An exposed leucine near the end of a helix sat at the centre of the modelled binding site on the Stage 0 sporulation protein A homolog from Pseudobutyrivibrio. The binder was a nanobody. All structures and outcomes here were predictions, with no measured affinities behind them.

Target sequence: MKVLIVDDEIFALKTLERLLSQEDGVEILQAGDCYDAYMLYEEMHPDIVITDILMKGGIGGEWLIEKLLSLDSKAKIIVCSGRPKADLLKYKLMGAKHCIQKPVKYQELWDCIDDLI

Starting nanobody: QLQLVESGGGLVQPGGSLRLSCEASGFTLSKHNVGWYRQAPGKQRELVAFISTDGSTEHADSVKGRFTISRDNAKNTVYLQMNSLRPEDTAIYYCATPANYLPVPPPGPFYWGKGTPVTVSS

Backbone model:
């Protein structure tokens, strides 16, 4: 199973990597910005994308959700965000399958992943 | 080309009900997530409810138990049934769908209807 994790903060990427690595059979792809994430998705076709919304440079995870679903209408996207719960409904309307409030917990993350596989 | 047209708004007393309609032309609504937003004067637009392509629904906490979103695929229409209306529900209500499949995307993540005003007052 290939999982693409997207966050502009190295600490956030390491946290997700640690949580994902607790299970066998996970290949982790990492991107530090949305443009690299889009290119990795197109090249590597990950099974799941886990992305933050707020990223530096002004191009955030909303752009990524939109572009990935334009490229692949079946893209499986999990949002991990520090934004209020009410804002997370918007990302689900946009097409994200799950939204997780930070801090990300192992069980919540893997419940979302298990629902998608 | 593509249109979302809202209707069914109006003036209603507190405790009353209204049914809003959002009819699409130029695309098939059942192939896309569809949401209802509202904007009260001086406030930001807020998501009220949405219905997913698989028929599942989500409602904002502020309207849960009072509002129900539904879809009639034969009419290419999404509805918002609003019960037990309160003065704080007064807003312009907008239908929205993700813009990610459109050949000429709008400036934001959604394609919007024109809106239908709802006023709840005595």
């Amino acid at each position: 199973m290939k999982v693409l994790i997207v966050d502009d903060e190295i600490f956030a990427l390491k946290t997700l990597e640690r949580l994902l690595s607790q299970e066998d059979g996970v290949e982790i792809l990492q991107a530090g910005d949305c443009y690299d994430a889009y290119m990795l998705y197109e090249e590597m076709h990950p099974d799941i994308v886990i992305t933050d919304i707020l990223m530096k440079g002004g191009i955030g995870g909303e752009w990524l959700i939109e572009k990935l679903l334009s490229l692949d209408s079946k893209a499986k996207i999990i949002v991990c965000s520090g934004r209020p719960k009410a804002d997370l409904l918007k990302y689900k309307l946009m097409g994200a399958k799950h939204c997780i409030q930070k801090p990300v917990k192992y069980q919540e993350l893997w419940d979302c992943i298990d629902d998608l596989i | 080309q593509l249109q979302l047209v809202e209707s069914g708004g109006g003036l209603v007393q507190p405790g009353g009900s209204l049914r809003l309609s959002c009819e699409a032309s130029g695309f098939t609504l059942s192939k896309h997530n569809v949401g209802w937003y509202r904007q009260a004067p001086g406030k930001q637009r807020e998501l009220v409810a949405f219905i997913s392509t698989d028929g599942s629904t989500e409602h904002a906490d502020s309207v849960k138990g009072r509002f129900t979103i539904s879809r009639d695929n034969a009419k290419n229409t999404v509805y918002l049934q609003m019960n037990s209306l309160r003065p704080e529900d007064t807003a312009i209500y907008y239908c929205a769908t993700p813009a990610n499949y459109l050949p000429v995307p709008p400036p934001g993540p959604f394609y919007w209807g024109k809106g239908t005003p709802v006023t709840v007052s005595s």

Numbered sequentially along each chain, with no antibody scheme, that leucine was target L93. Around it gathered binder N33 from CDR1, Y37 and L47 from the framework, F50 from CDR2 and F110 from CDR3.

## Variant 1

Together, F50Y, A99N and F110P were predicted to impair binding severely. Binder F110 had lain against target K90, L93 and M94, whereas A99 only grazed target E66. Proline probably could not cover the same surface as the aromatic ring, but the variant had no reliable pose and no single replacement could be blamed.

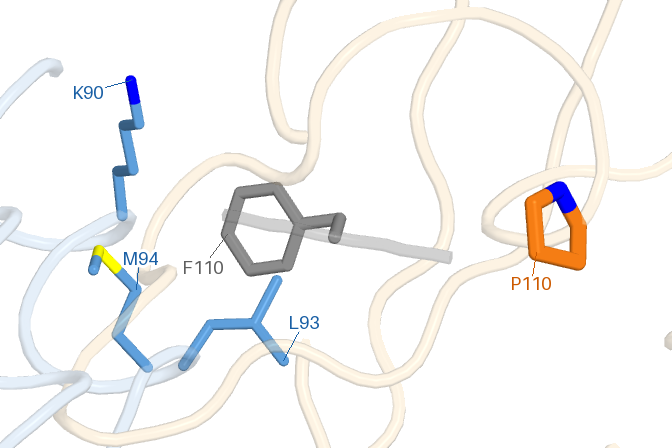
F110P overlaid on the earlier pose, with the old side chain gray, the new one orange and target K90, L93 and M94 blue. Only one of the repeated predictions is pictured each time, with dashes for its possible hydrogen bonds; the description keeps to bonds found in a majority of the models.

## Variant 2

With F50Y, E58R and P98L, the nanobody was far less likely to bind, by the model. Binder E58 had formed a salt bridge with target K92, so arginine may have turned attraction into repulsion. The other replacements also altered contact residues, and no convincing complex emerged.

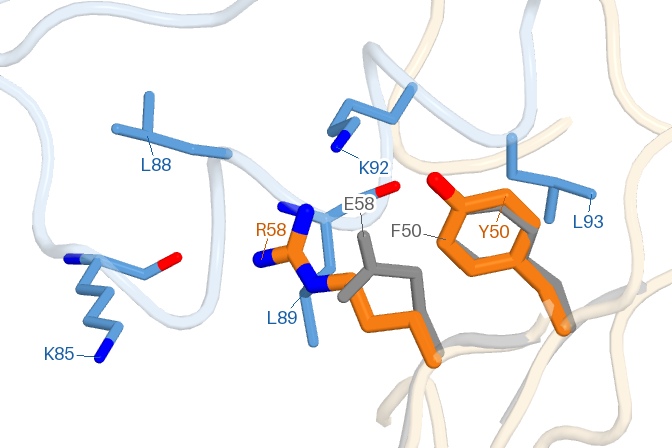
F50Y and E58R on the earlier pose, near target L89, K92 and L93.

## Variant 3

N33L alone was predicted to impair binding greatly. The binder's asparagine had hydrogen-bonded to the backbone of target K92 and L93 while resting against L93. Leucine is similar in size but has no polar side-chain atoms, which plausibly explained why the pose became uncertain.

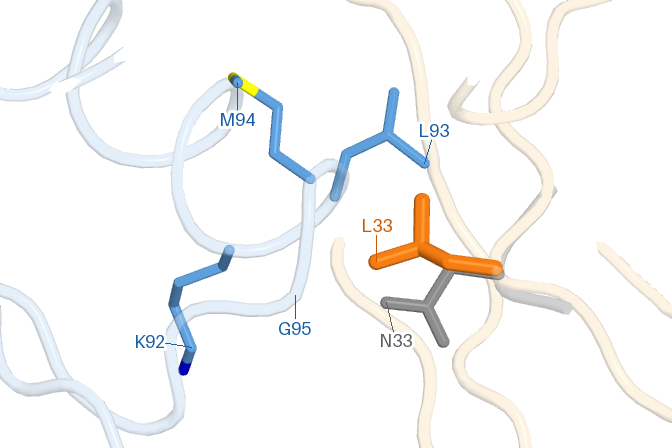
N33L superposed on the earlier pose, beside target K92 through G95.

## Variant 4

N100Y, in CDR3, was predicted to improve binding and gave a new running best. A hydrogen bond from the binder's backbone to target S70 gave way to tyrosine packing against target L69. Elsewhere, binder D61 gained a salt bridge with target K85, and binder P98 reached target L93. The benefit may have come both from covering a hydrophobic side chain and from a small resettling of the interface.

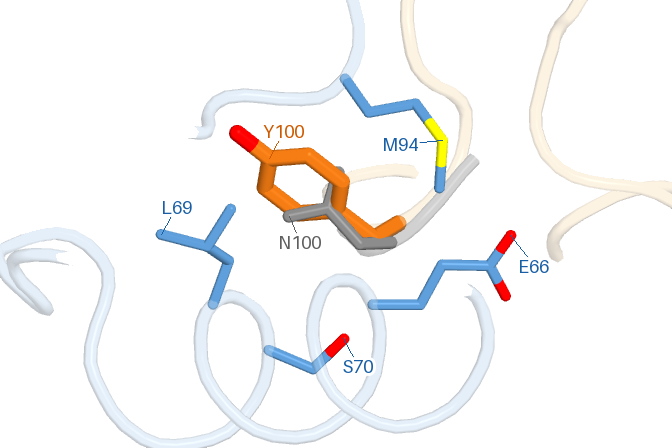
N100Y with target E66, L69, S70 and M94.

## Variant 5

By the model, P98W made binding far less likely. This CDR3 proline had nestled against target L93 and M94. Tryptophan is much larger and releases proline's restraint on the backbone, and either change could have cost the variant its defined pose.

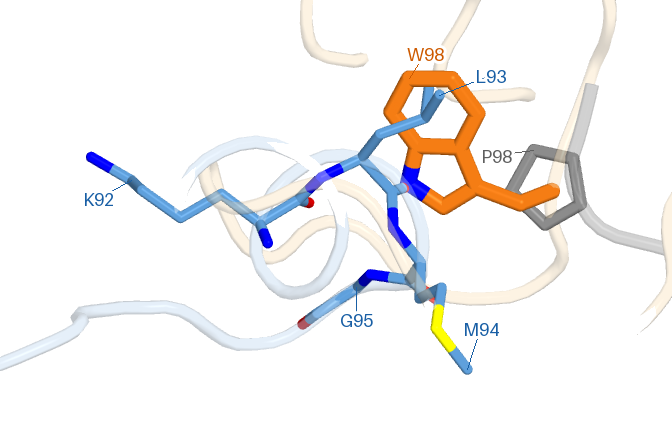
P98W placed on the earlier pose, by target K92 through G95.

## Variant 6

F50L made the nanobody more likely to bind, by the model, and was kept alongside N100Y. Leucine touched target L89, K92 and L93 just as phenylalanine had, so the contacts did not explain the gain. Perhaps the smaller aliphatic side chain fitted more comfortably against the two target leucines.

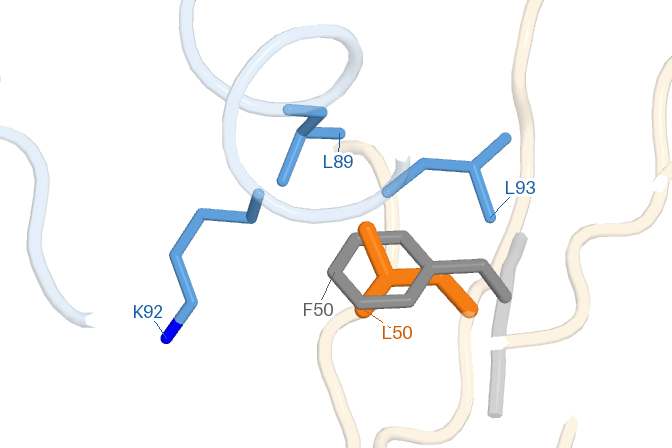
F50L against target L89, K92 and L93.

## Variant 7

Combining N33L, E58V and F110I was predicted to impair binding badly. The binder lost the groups that had bonded to the target backbone and paired with target K92, along with the ring over target M94, and could not be placed reliably. N33L had been damaging alone, so this said little about the other two replacements.

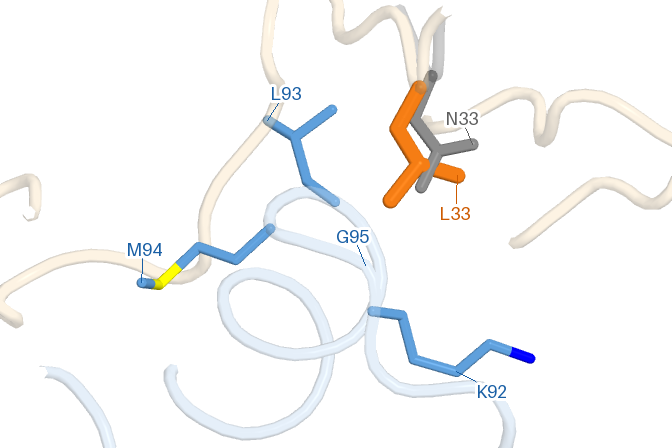
N33L mapped onto the earlier pose, with target K92, L93 and M94.

## Variant 8

H59V left the nanobody about as likely to bind, by the model, and was not carried forward. Histidine and valine alike only brushed target L89, consistent with this CDR2 position lying at the margin of the site.

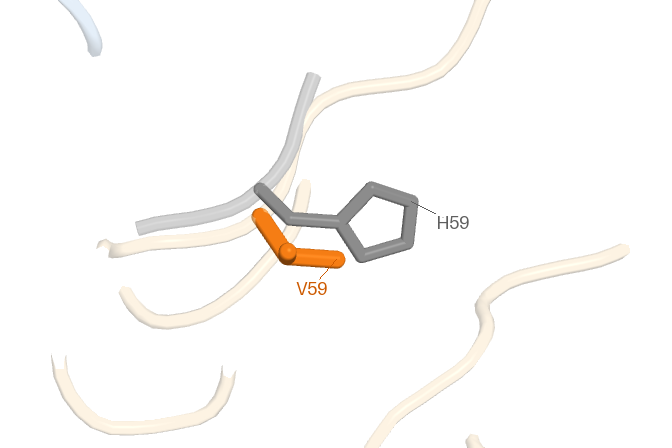
H59V, with no target residue near enough to be drawn.

## Variant 9

On its own, E58M was predicted to impair binding sharply. The binder's glutamate had leaned on target L89 and K92 while pairing with the lysine's charge. Methionine offers comparable length without charge, and it yielded no trustworthy pose, suggesting that packing could not substitute for the salt bridge.

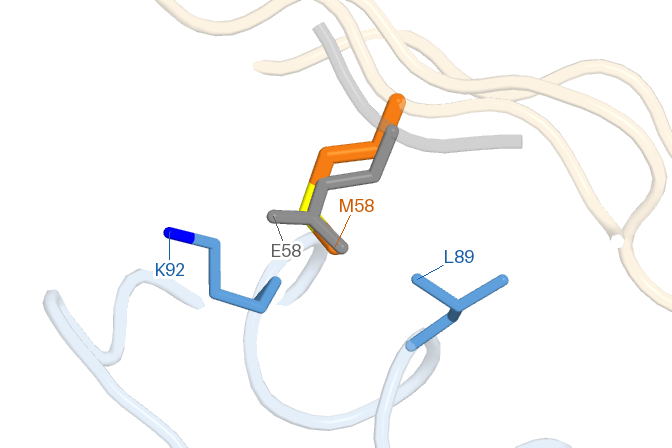
E58M beside target L89 and K92.

## Variant 10

H32N, H59F and Y101L together were predicted to improve binding, and all three joined the running best. Binder L101 reached target L69, where Y101 had made no lasting target contact. Binder position 32 still had no steady partner, and position 59 still only skimmed target L89. The new leucine pairing was the likeliest explanation, though it was never tested alone.

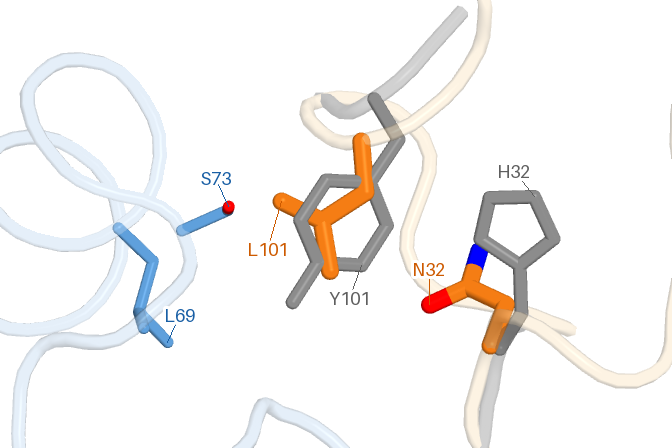
Y101L and H32N, with target L69 and S73.

## Variant 11

The variant carrying G35L, F59I and A96L was far less likely to bind, by the model. Binder G35 and A96 had each lain just within reach of target L93. Leucines there may have crowded the space that received it or disturbed the nanobody's own packing, but without a dependable pose the cause stayed open.

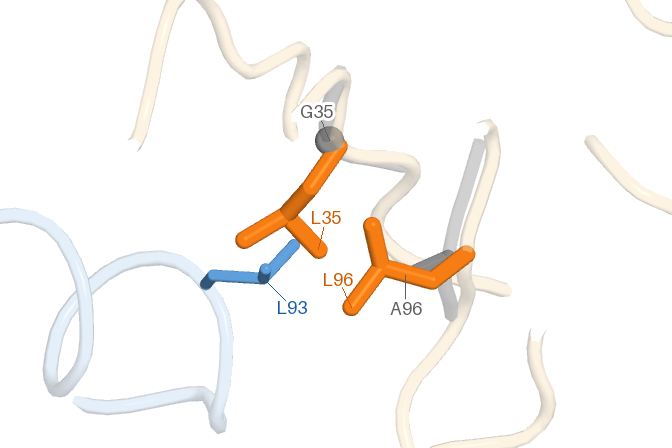
Binder G35L and A96L on the earlier pose, near target L93.

## Variant 12

G35V, F59Y and P98H were predicted to impair binding heavily. Binder P98 had fitted against target L93 and M94, while the other two positions made only glancing contact. No clear pose remained, possibly because both valine and histidine added bulk near target L93.

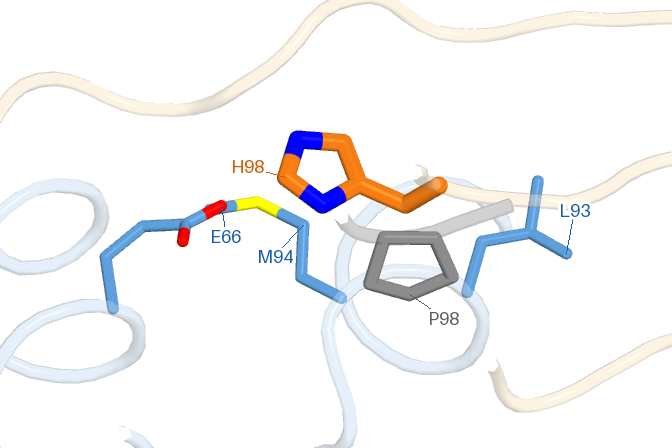
P98H with target E66, L93 and M94.

## Variant 13

Binding was much less likely, by the model, with N33W, L50M and F110W. All three binder positions had touched target L93, and the variant had no settled placement. Two tryptophans may have overfilled that space, and the amide that bonded to the target backbone was gone too.

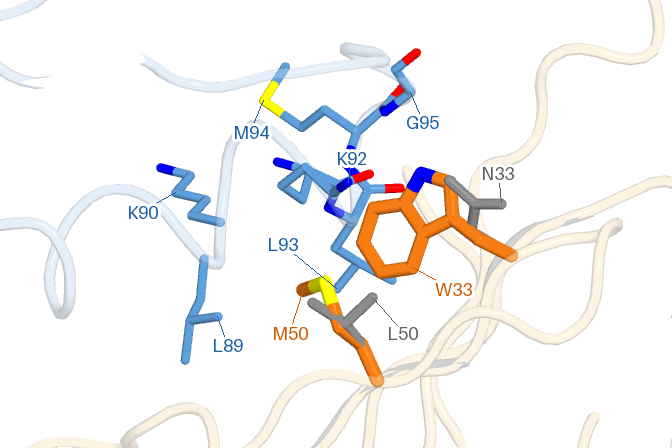
L50M and N33W overlaid on the earlier pose, near target L89, K92, L93 and M94.

## Variant 14

The single replacement N33Y was predicted to impair binding severely. The binder's hydrogen bonds to the backbone of target K92 and L93 gave way to an uncertain pose. Since both leucine and tyrosine fared poorly here, the site seemed to need a short polar group, and tyrosine's hydroxyl probably lay too far out.

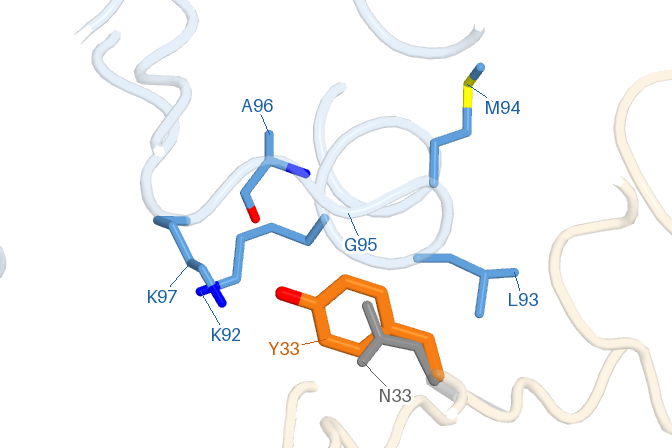
N33Y set on the earlier pose, alongside target K92 through K97.

## Variant 15

L50W, E58L and L101V made the nanobody far less likely to bind, by the model. They added bulk where the binder had met target L89 and L93, removed the charge facing target K92 and shortened a side chain on target L69. No credible pose resulted. Given E58M, losing the salt bridge may have been enough.

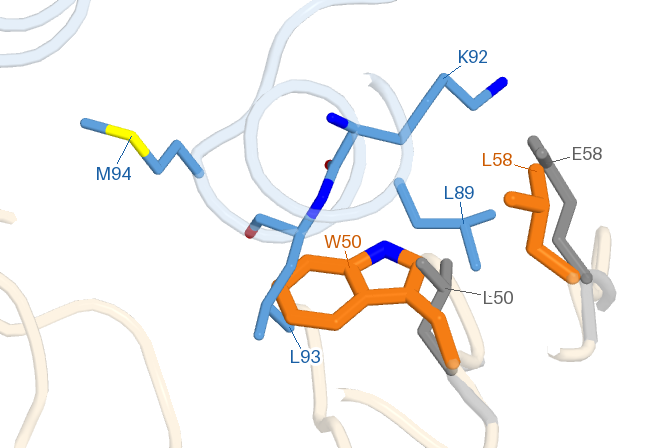
L50W and E58L on the earlier pose, with target L89, K92, L93 and M94.

## Variant 16

P98V was predicted to impair binding greatly. The binder's valine kept contact with target M94 but lost proline's contact with target L93. Because valine is close to proline in size, the ring's shape or its hold on CDR3 probably mattered, which would also fit P98W.

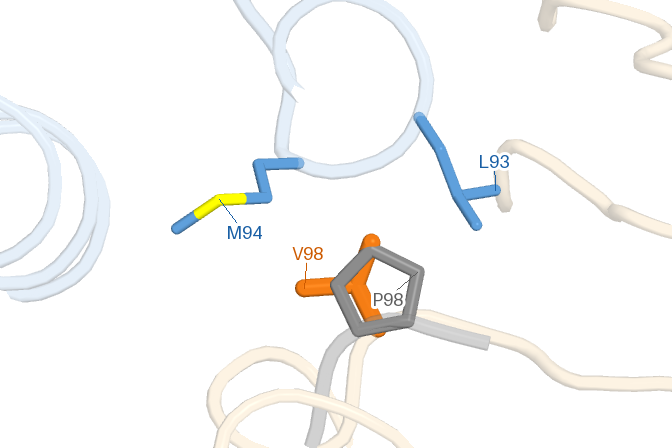
P98V beside target L93 and M94.

## The resulting design

The best design overall was variant 10, carrying H32N, F50L, H59F, N100Y and Y101L. By the model, it was far more likely to bind than the start, and its interface was confidently placed. Binder Y100 lay against target E66, L69 and M94 and hydrogen-bonded to the M94 backbone.

Final nanobody: QLQLVESGGGLVQPGGSLRLSCEASGFTLSKNNVGWYRQAPGKQRELVALISTDGSTEFADSVKGRFTISRDNAKNTVYLQMNSLRPEDTAIYYCATPAYLLPVPPPGPFYWGKGTPVTVSS

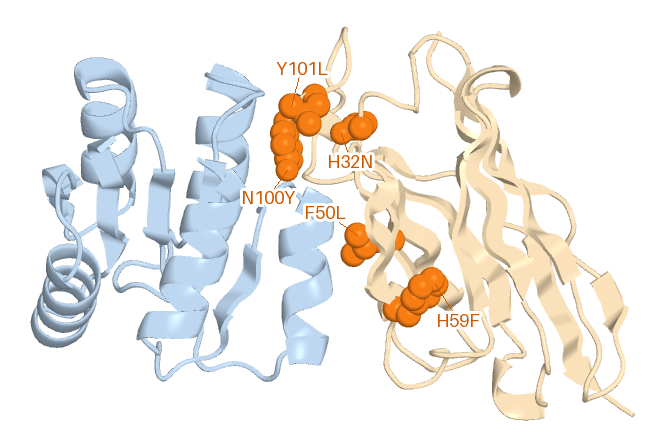
The final complex, with the target pale blue, the binder pale orange and side chains that differ from the start as orange spheres.

The predictions favored a close hydrophobic fit around target L89, L93 and M94, built from binder Y37, L47, L50, P98 and F110, with leucine preferred to phenylalanine at position 50. The case for Y37, L47 and F110 rested on contacts, since none was changed alone. Two polar anchors accompanied that fit: binder N33, a short amide for the target backbone, and binder E58, an acid for target K92.

The room for predicted gains appeared to lie toward target L69, reached by an aromatic residue at binder position 100 and probably helped by leucine at 101, while binder position 59 tolerated some variety. The predictions disfavored replacing either polar anchor, giving up P98 and, on less direct evidence, adding bulk around target L93.